The target is a DUF3144 domain-containing protein from Pseudomonadota, or possibly one domain of it. Its site is a largely nonpolar helical surface, bordered by polar residues and the start of the chain.

Target sequence: MSDITRDKPFWDMADSFIQLANTHLDQEKPSRVSASALFAAARFNAFVIAAATESKAQLIAEKESAIAYFMNQYETMLRENLDEHMARYDQQDVN

The starting design is a 94-residue minibinder: SEDEEEAALDAAEAGPPGFPKRITRRLSKVSSESLKLLGQAYFGQISNEEAAEGLLREYDEASPRERRALLKALKAFPDLRERFLRLLREHEAQ

All structures and outcomes here are computed, not measured. Every change is made in the binder, and each mutant is built on and compared with the running best, initially the starting design.

What does L27→V do, where the leucine of helix 2 rests against target A51 and A52? The mutant ranks lower, and the model cannot place it reliably. Valine may be too short to reach these small alanines.

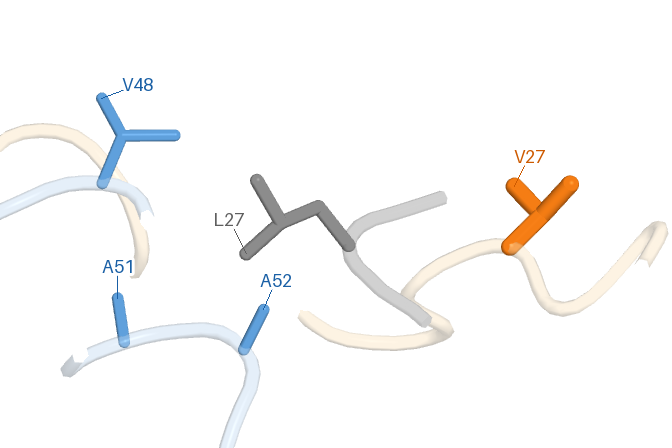
L27→V overlaid on the earlier pose near target V48, A51 and A52, with the old side chain gray, the new one orange and the target blue. These views use one predicted model apiece and draw its polar contacts as dashes; the description keeps to bonds found in a majority of the models.

How do I23→K in helix 2 and K75→H in helix 5 fare, given that I23 touches target I49 and A52, and K75 target E54? The pair is predicted to be harmful, and its placement is uncertain. Putting charge on a nonpolar patch or removing it beside a glutamate could each be responsible.

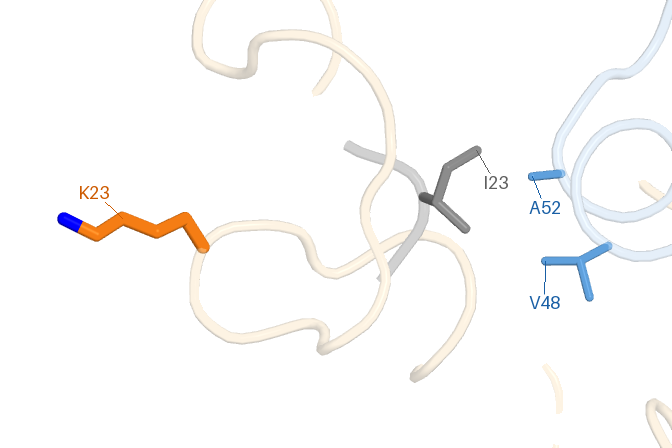
I23→K overlaid on the earlier pose, with target V48 and A52.

P20 in helix 2 meets target D3 and Y69, while L71 in helix 5 has no lasting target contact. What follows from P20→L with L71→K? Predicted affinity rises, and this becomes the running best. L20 also reaches target I4, while binder G15 and R22 gain hydrogen bonds to target S65, and binder P16 meets target A68. K71 makes no lasting contact, so better leucine packing is the likelier cause, though it is not tested alone.

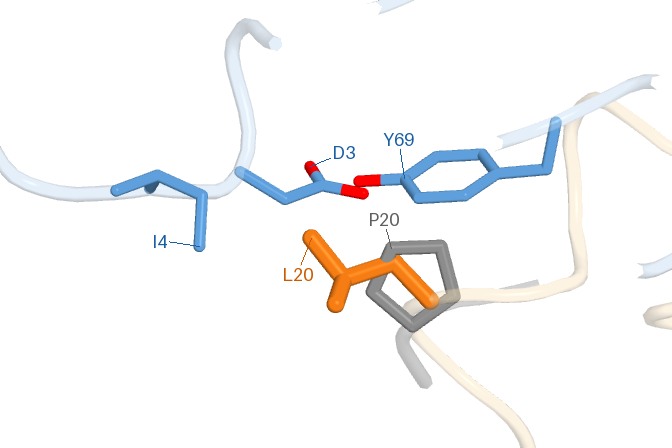
P20→L with target D3, I4 and Y69.

What about G39→N, at a helix 3 glycine that only grazes target F47? The predicted loss is large. Asparagine contacts F47, but binder G15 and P16 lose their hold on target S65 and A68. A side chain here may wedge the partners apart.

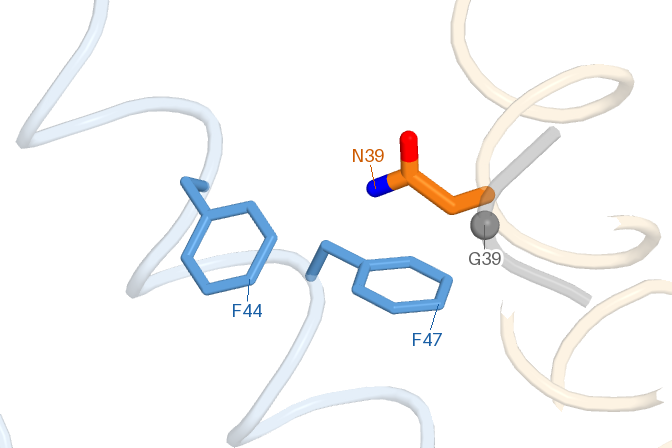
G39→N with target F44 and F47.

A76 in helix 5 lightly brushes target A50 and T53. How does A76→Y compare? It ranks lower. Tyrosine lies against A50 and binder K72 gains a salt bridge to target E54, but hydrogen bonds to target S65 and A52 disappear. The ring is probably too bulky.

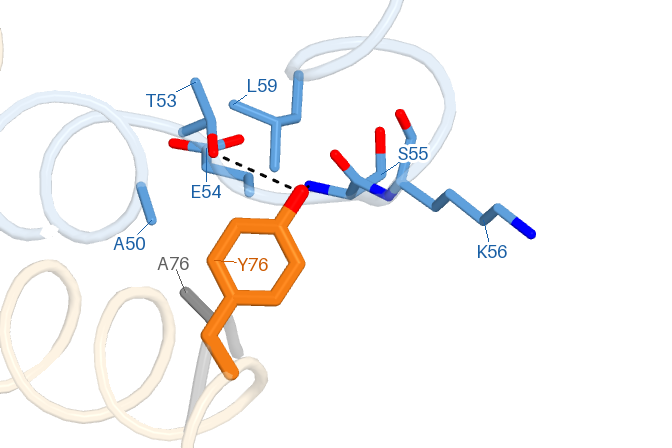
A76→Y with target A50, T53 and E54.

What happens with F19→Y in helix 2, where the ring sits among target I49, A66, Y69 and F70? The change is predicted to be harmless, with no clear gain, so F19 stays. Tyrosine keeps these contacts except F70, suggesting that the shared aromatic ring does most of the work.

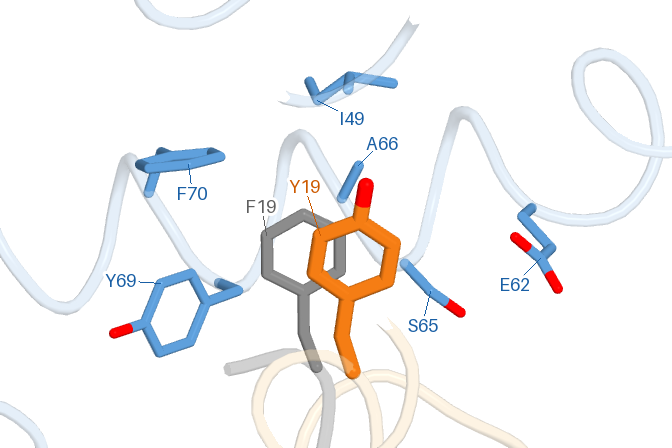
F19→Y with target I49, A66, Y69 and F70.

How does L27→E affect the leucine's contact with target A51 and A52? It is predicted to weaken binding. Glutamate finds no stable partner, and contacts with target S65 and A68 go too. Like the valine result, this suggests that the patch favors leucine's nonpolar reach.

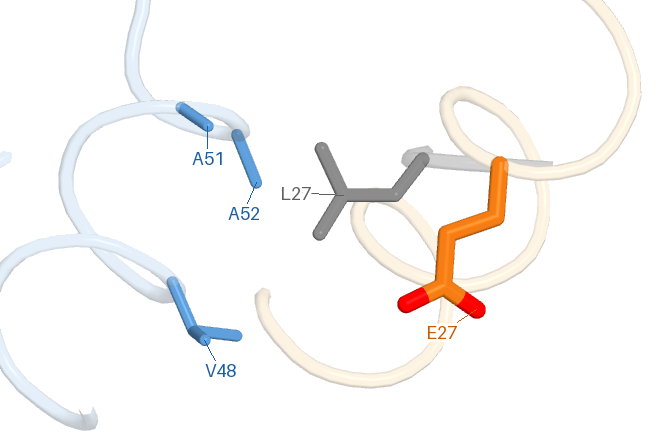
L27→E with target V48, A51 and A52.

What comes of F19→N with Y42→V, replacing the ring among target I49, A66, Y69 and F70 and a helix 3 tyrosine against target F47? Predicted affinity falls. V42 still touches F47, but N19 meets only target D3. Vacating the nonpolar pocket is a plausible cause, although the valine may contribute.

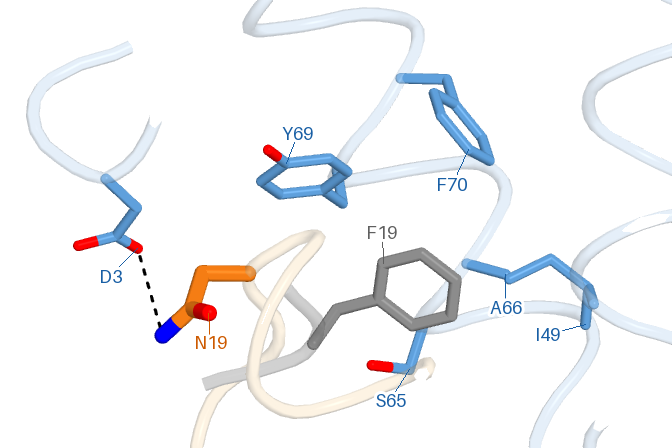
F19→N with target D3, I49, Y69 and F70.

K72 in helix 5 lies alongside target E54. What is the effect of K72→Y? The mutant ranks lower. Tyrosine still touches E54, while binder G15 loses its bond to target S65. A neutral ring presumably complements the glutamate less well than lysine.

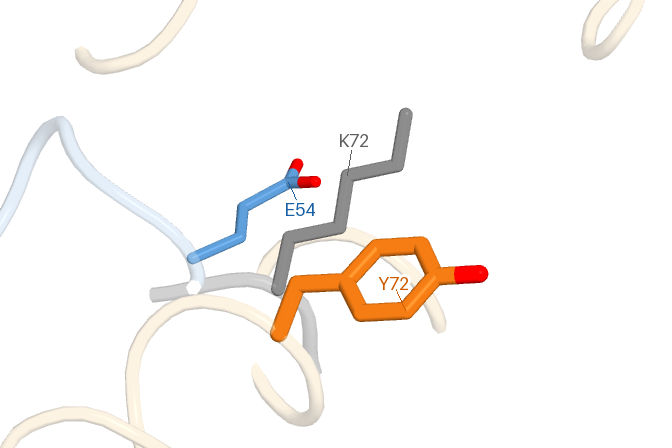
K72→Y with target E54.

How does helix 5 take R65→E with A76→G, when R65 has no lasting target contact and A76 skims target A50 and T53? The pair is predicted to be helpful and is carried forward. G76 forms a backbone-to-backbone hydrogen bond with T53, and binder K72 a salt bridge with target E54. Glycine may allow a closer approach, consistent with tyrosine's poor showing, but binder E65 could help without touching the target.

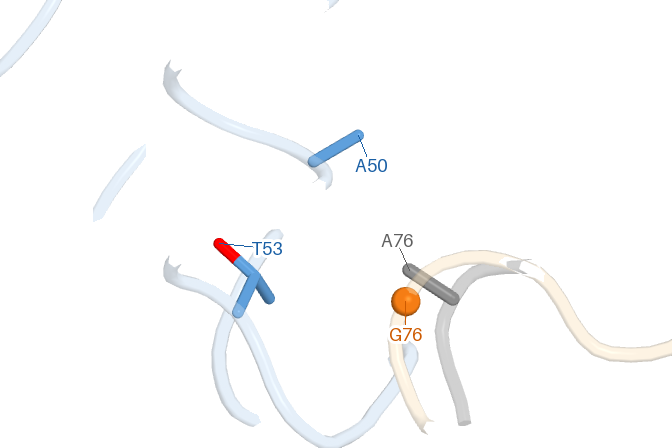
A76→G with target A50 and T53.

What results from Y42→P with K75→E, at residues touching target F47 and E54 respectively? Predicted affinity falls sharply. P42 trades the F47 contact for a backbone hydrogen bond to target R43, E75 stays against E54, and bonds to the backbone of target A52 and T53 vanish. Lost aromatic packing, helix distortion and charge repulsion are all candidates.

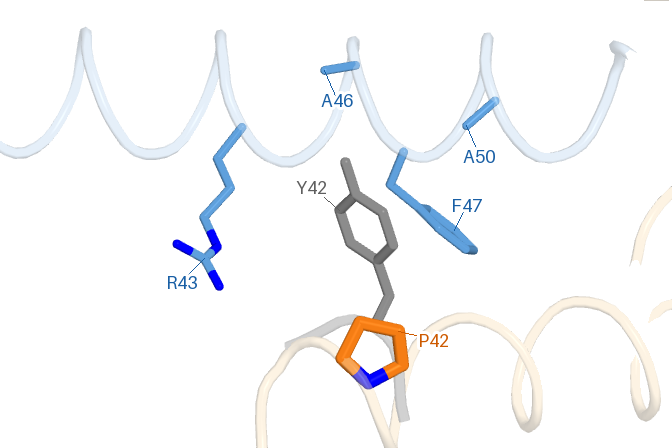
Y42→P with target R43, A46, F47 and A50.

G39 just reaches target F47, and the loop residue F77 covers target F47, A50 and A51. Where do G39→Y and F77→Y lead? To a large predicted loss, with no dependable binding position. Crowding at 39 would agree with the asparagine result, but this pair cannot apportion the cost.

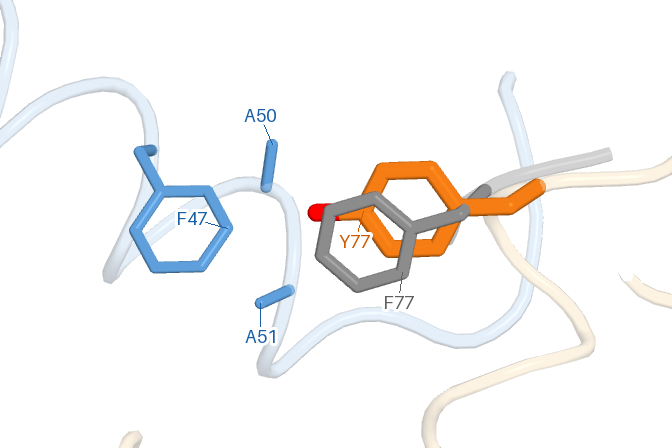
F77→Y with target F47, A50 and A51.

What about P16→D with K75→E, where the helix 2 proline touches target S65 and A68 and the lysine target E54? This mutant ranks lower. The binder shifts, D16 only brushes target Y69, and binder F19 loses target I49 and F70. Proline may help seat the helix, though E75, still against E54, could also be costly.

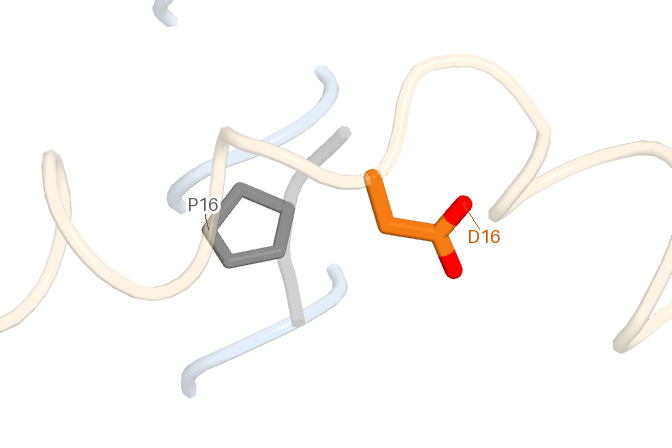
P16→D, with the old binder overlaid on the new pose.

P17 in helix 2 makes only glancing contact with target D3. What does P17→A bring? A predicted gain, making this the running best. The backbone of A17 hydrogen-bonds to target S2, although binder K72 loses its salt bridge. Unlike proline, alanine has a backbone NH and suits a helix, and either property might help.

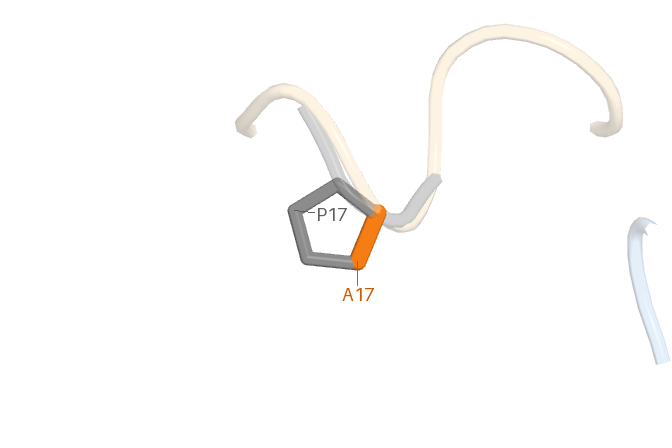
P17→A in close-up.

How does L20→Y fare, with the leucine now against target S2, I4 and Y69? It is predicted to be harmful. Tyrosine keeps I4 and Y69 and swaps S2 for target D3, but binder G15 and R22 lose their bonds to target S65. The larger ring may nudge the helix out of place.

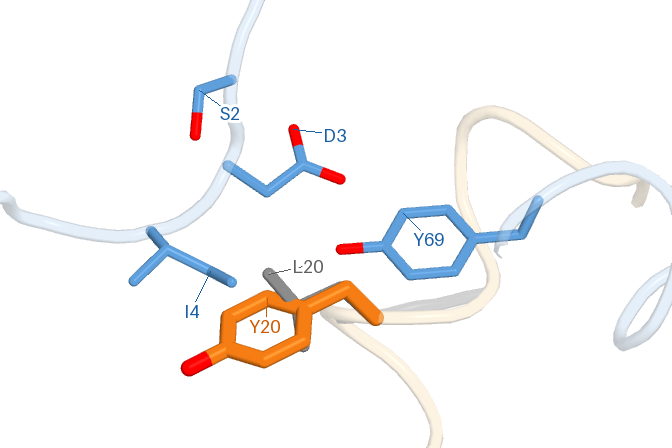
L20→Y with target S2, D3, I4 and Y69.

What does F77→Y do alone, over target F47, A50 and A51? Predicted affinity falls. Y77 retains only F47, and hydrogen bonds to target S65 and A52 are lost, suggesting that the hydroxyl fits poorly here. The drop is smaller than with G39→Y included, so that change probably added its own cost.

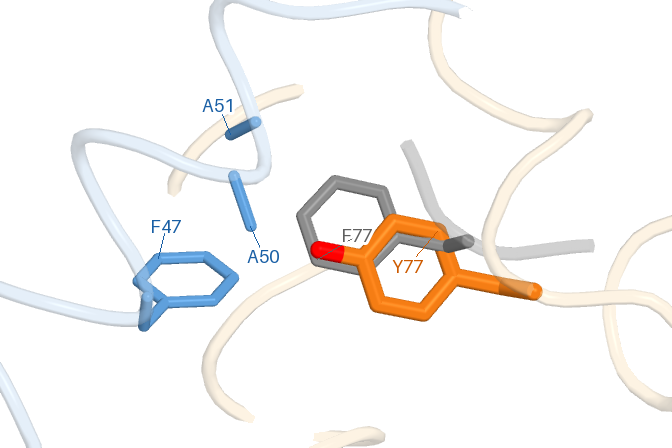
F77→Y with target F47, A50 and A51.

How do L20→I and K72→M compare, when L20 touches target S2, I4 and Y69, and K72 target E54? Together they are predicted to weaken binding. I20 exchanges S2 for target D3 and M72 stays against E54. Binder R22 gains a salt bridge to target E62, but the bonds to target S65 break. Either altered branching or the missing charge might explain it.

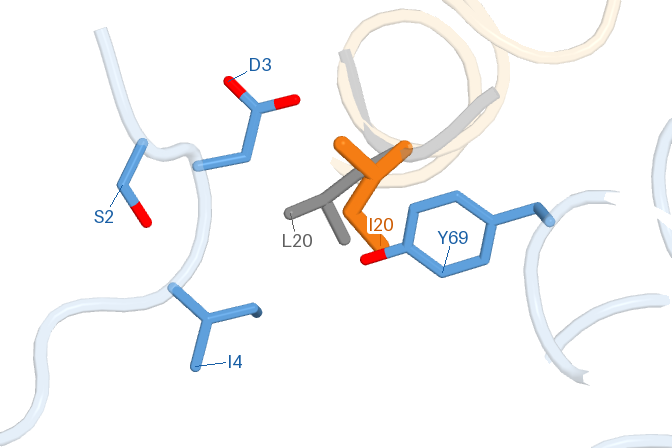
L20→I with target S2, D3, I4 and Y69.

What follows from L27→Y with K72→E, replacing the leucine on target A51 and A52 and the lysine beside target E54? The mutant ranks far lower. Y27 leaves A51 for target V48, E72 puts negative charge close to E54, and the bonds to target S65 disappear. Poor fit and repulsion probably combine, though their shares are unknown.

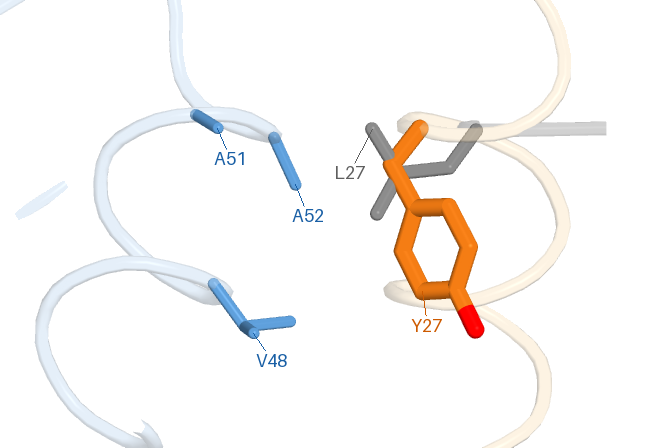
L27→Y with target V48, A51 and A52.

The overall best carries P17→A, P20→L, R65→E, L71→K and A76→G. It ranks far higher than the start, and its interface is modelled with confidence.

Final sequence: SEDEEEAALDAAEAGPAGFLKRITRRLSKVSSESLKLLGQAYFGQISNEEAAEGLLREYDEASPEERRALKKALKGFPDLRERFLRLLREHEAQ

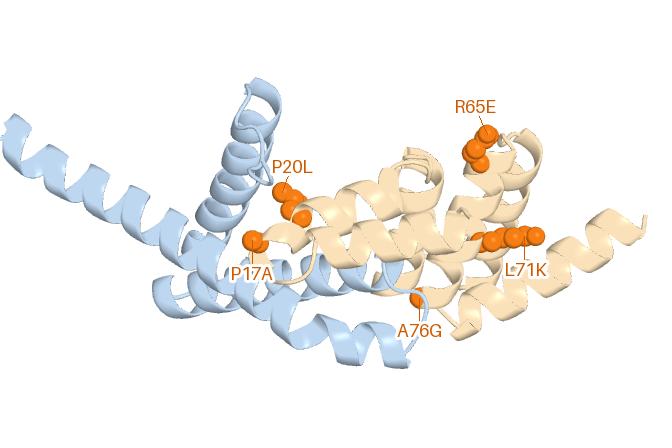
The final complex, with the target pale blue, the binder pale orange and side chains that differ from the start as orange spheres.

For this target, the predictions favor a closely fitted nonpolar core. Binder position 19 suits phenylalanine or tyrosine among target I49, A66 and Y69. Leucine is preferred at 20, against target I4 and Y69, and at 27, which joins binder I23 at target A52. Binder L38, Y42, F43 and F77 gather around target F47, with phenylalanine favored over tyrosine at 77.

Around that core, the predictions favor glycine at binder 39 and probably 76, alanine over proline at 17, and lysines at 72 and 75 beside target E54. The best design also keeps binder P16 against target A68, hydrogen bonds from binder G15 and R22 to target S65, and a salt bridge from binder R26 to target E62. The model disfavors bulk at 39 or 76, charge on the nonpolar patches and acidic residues near target E54. A new local contact often fails to pay when hydrogen bonds elsewhere are lost.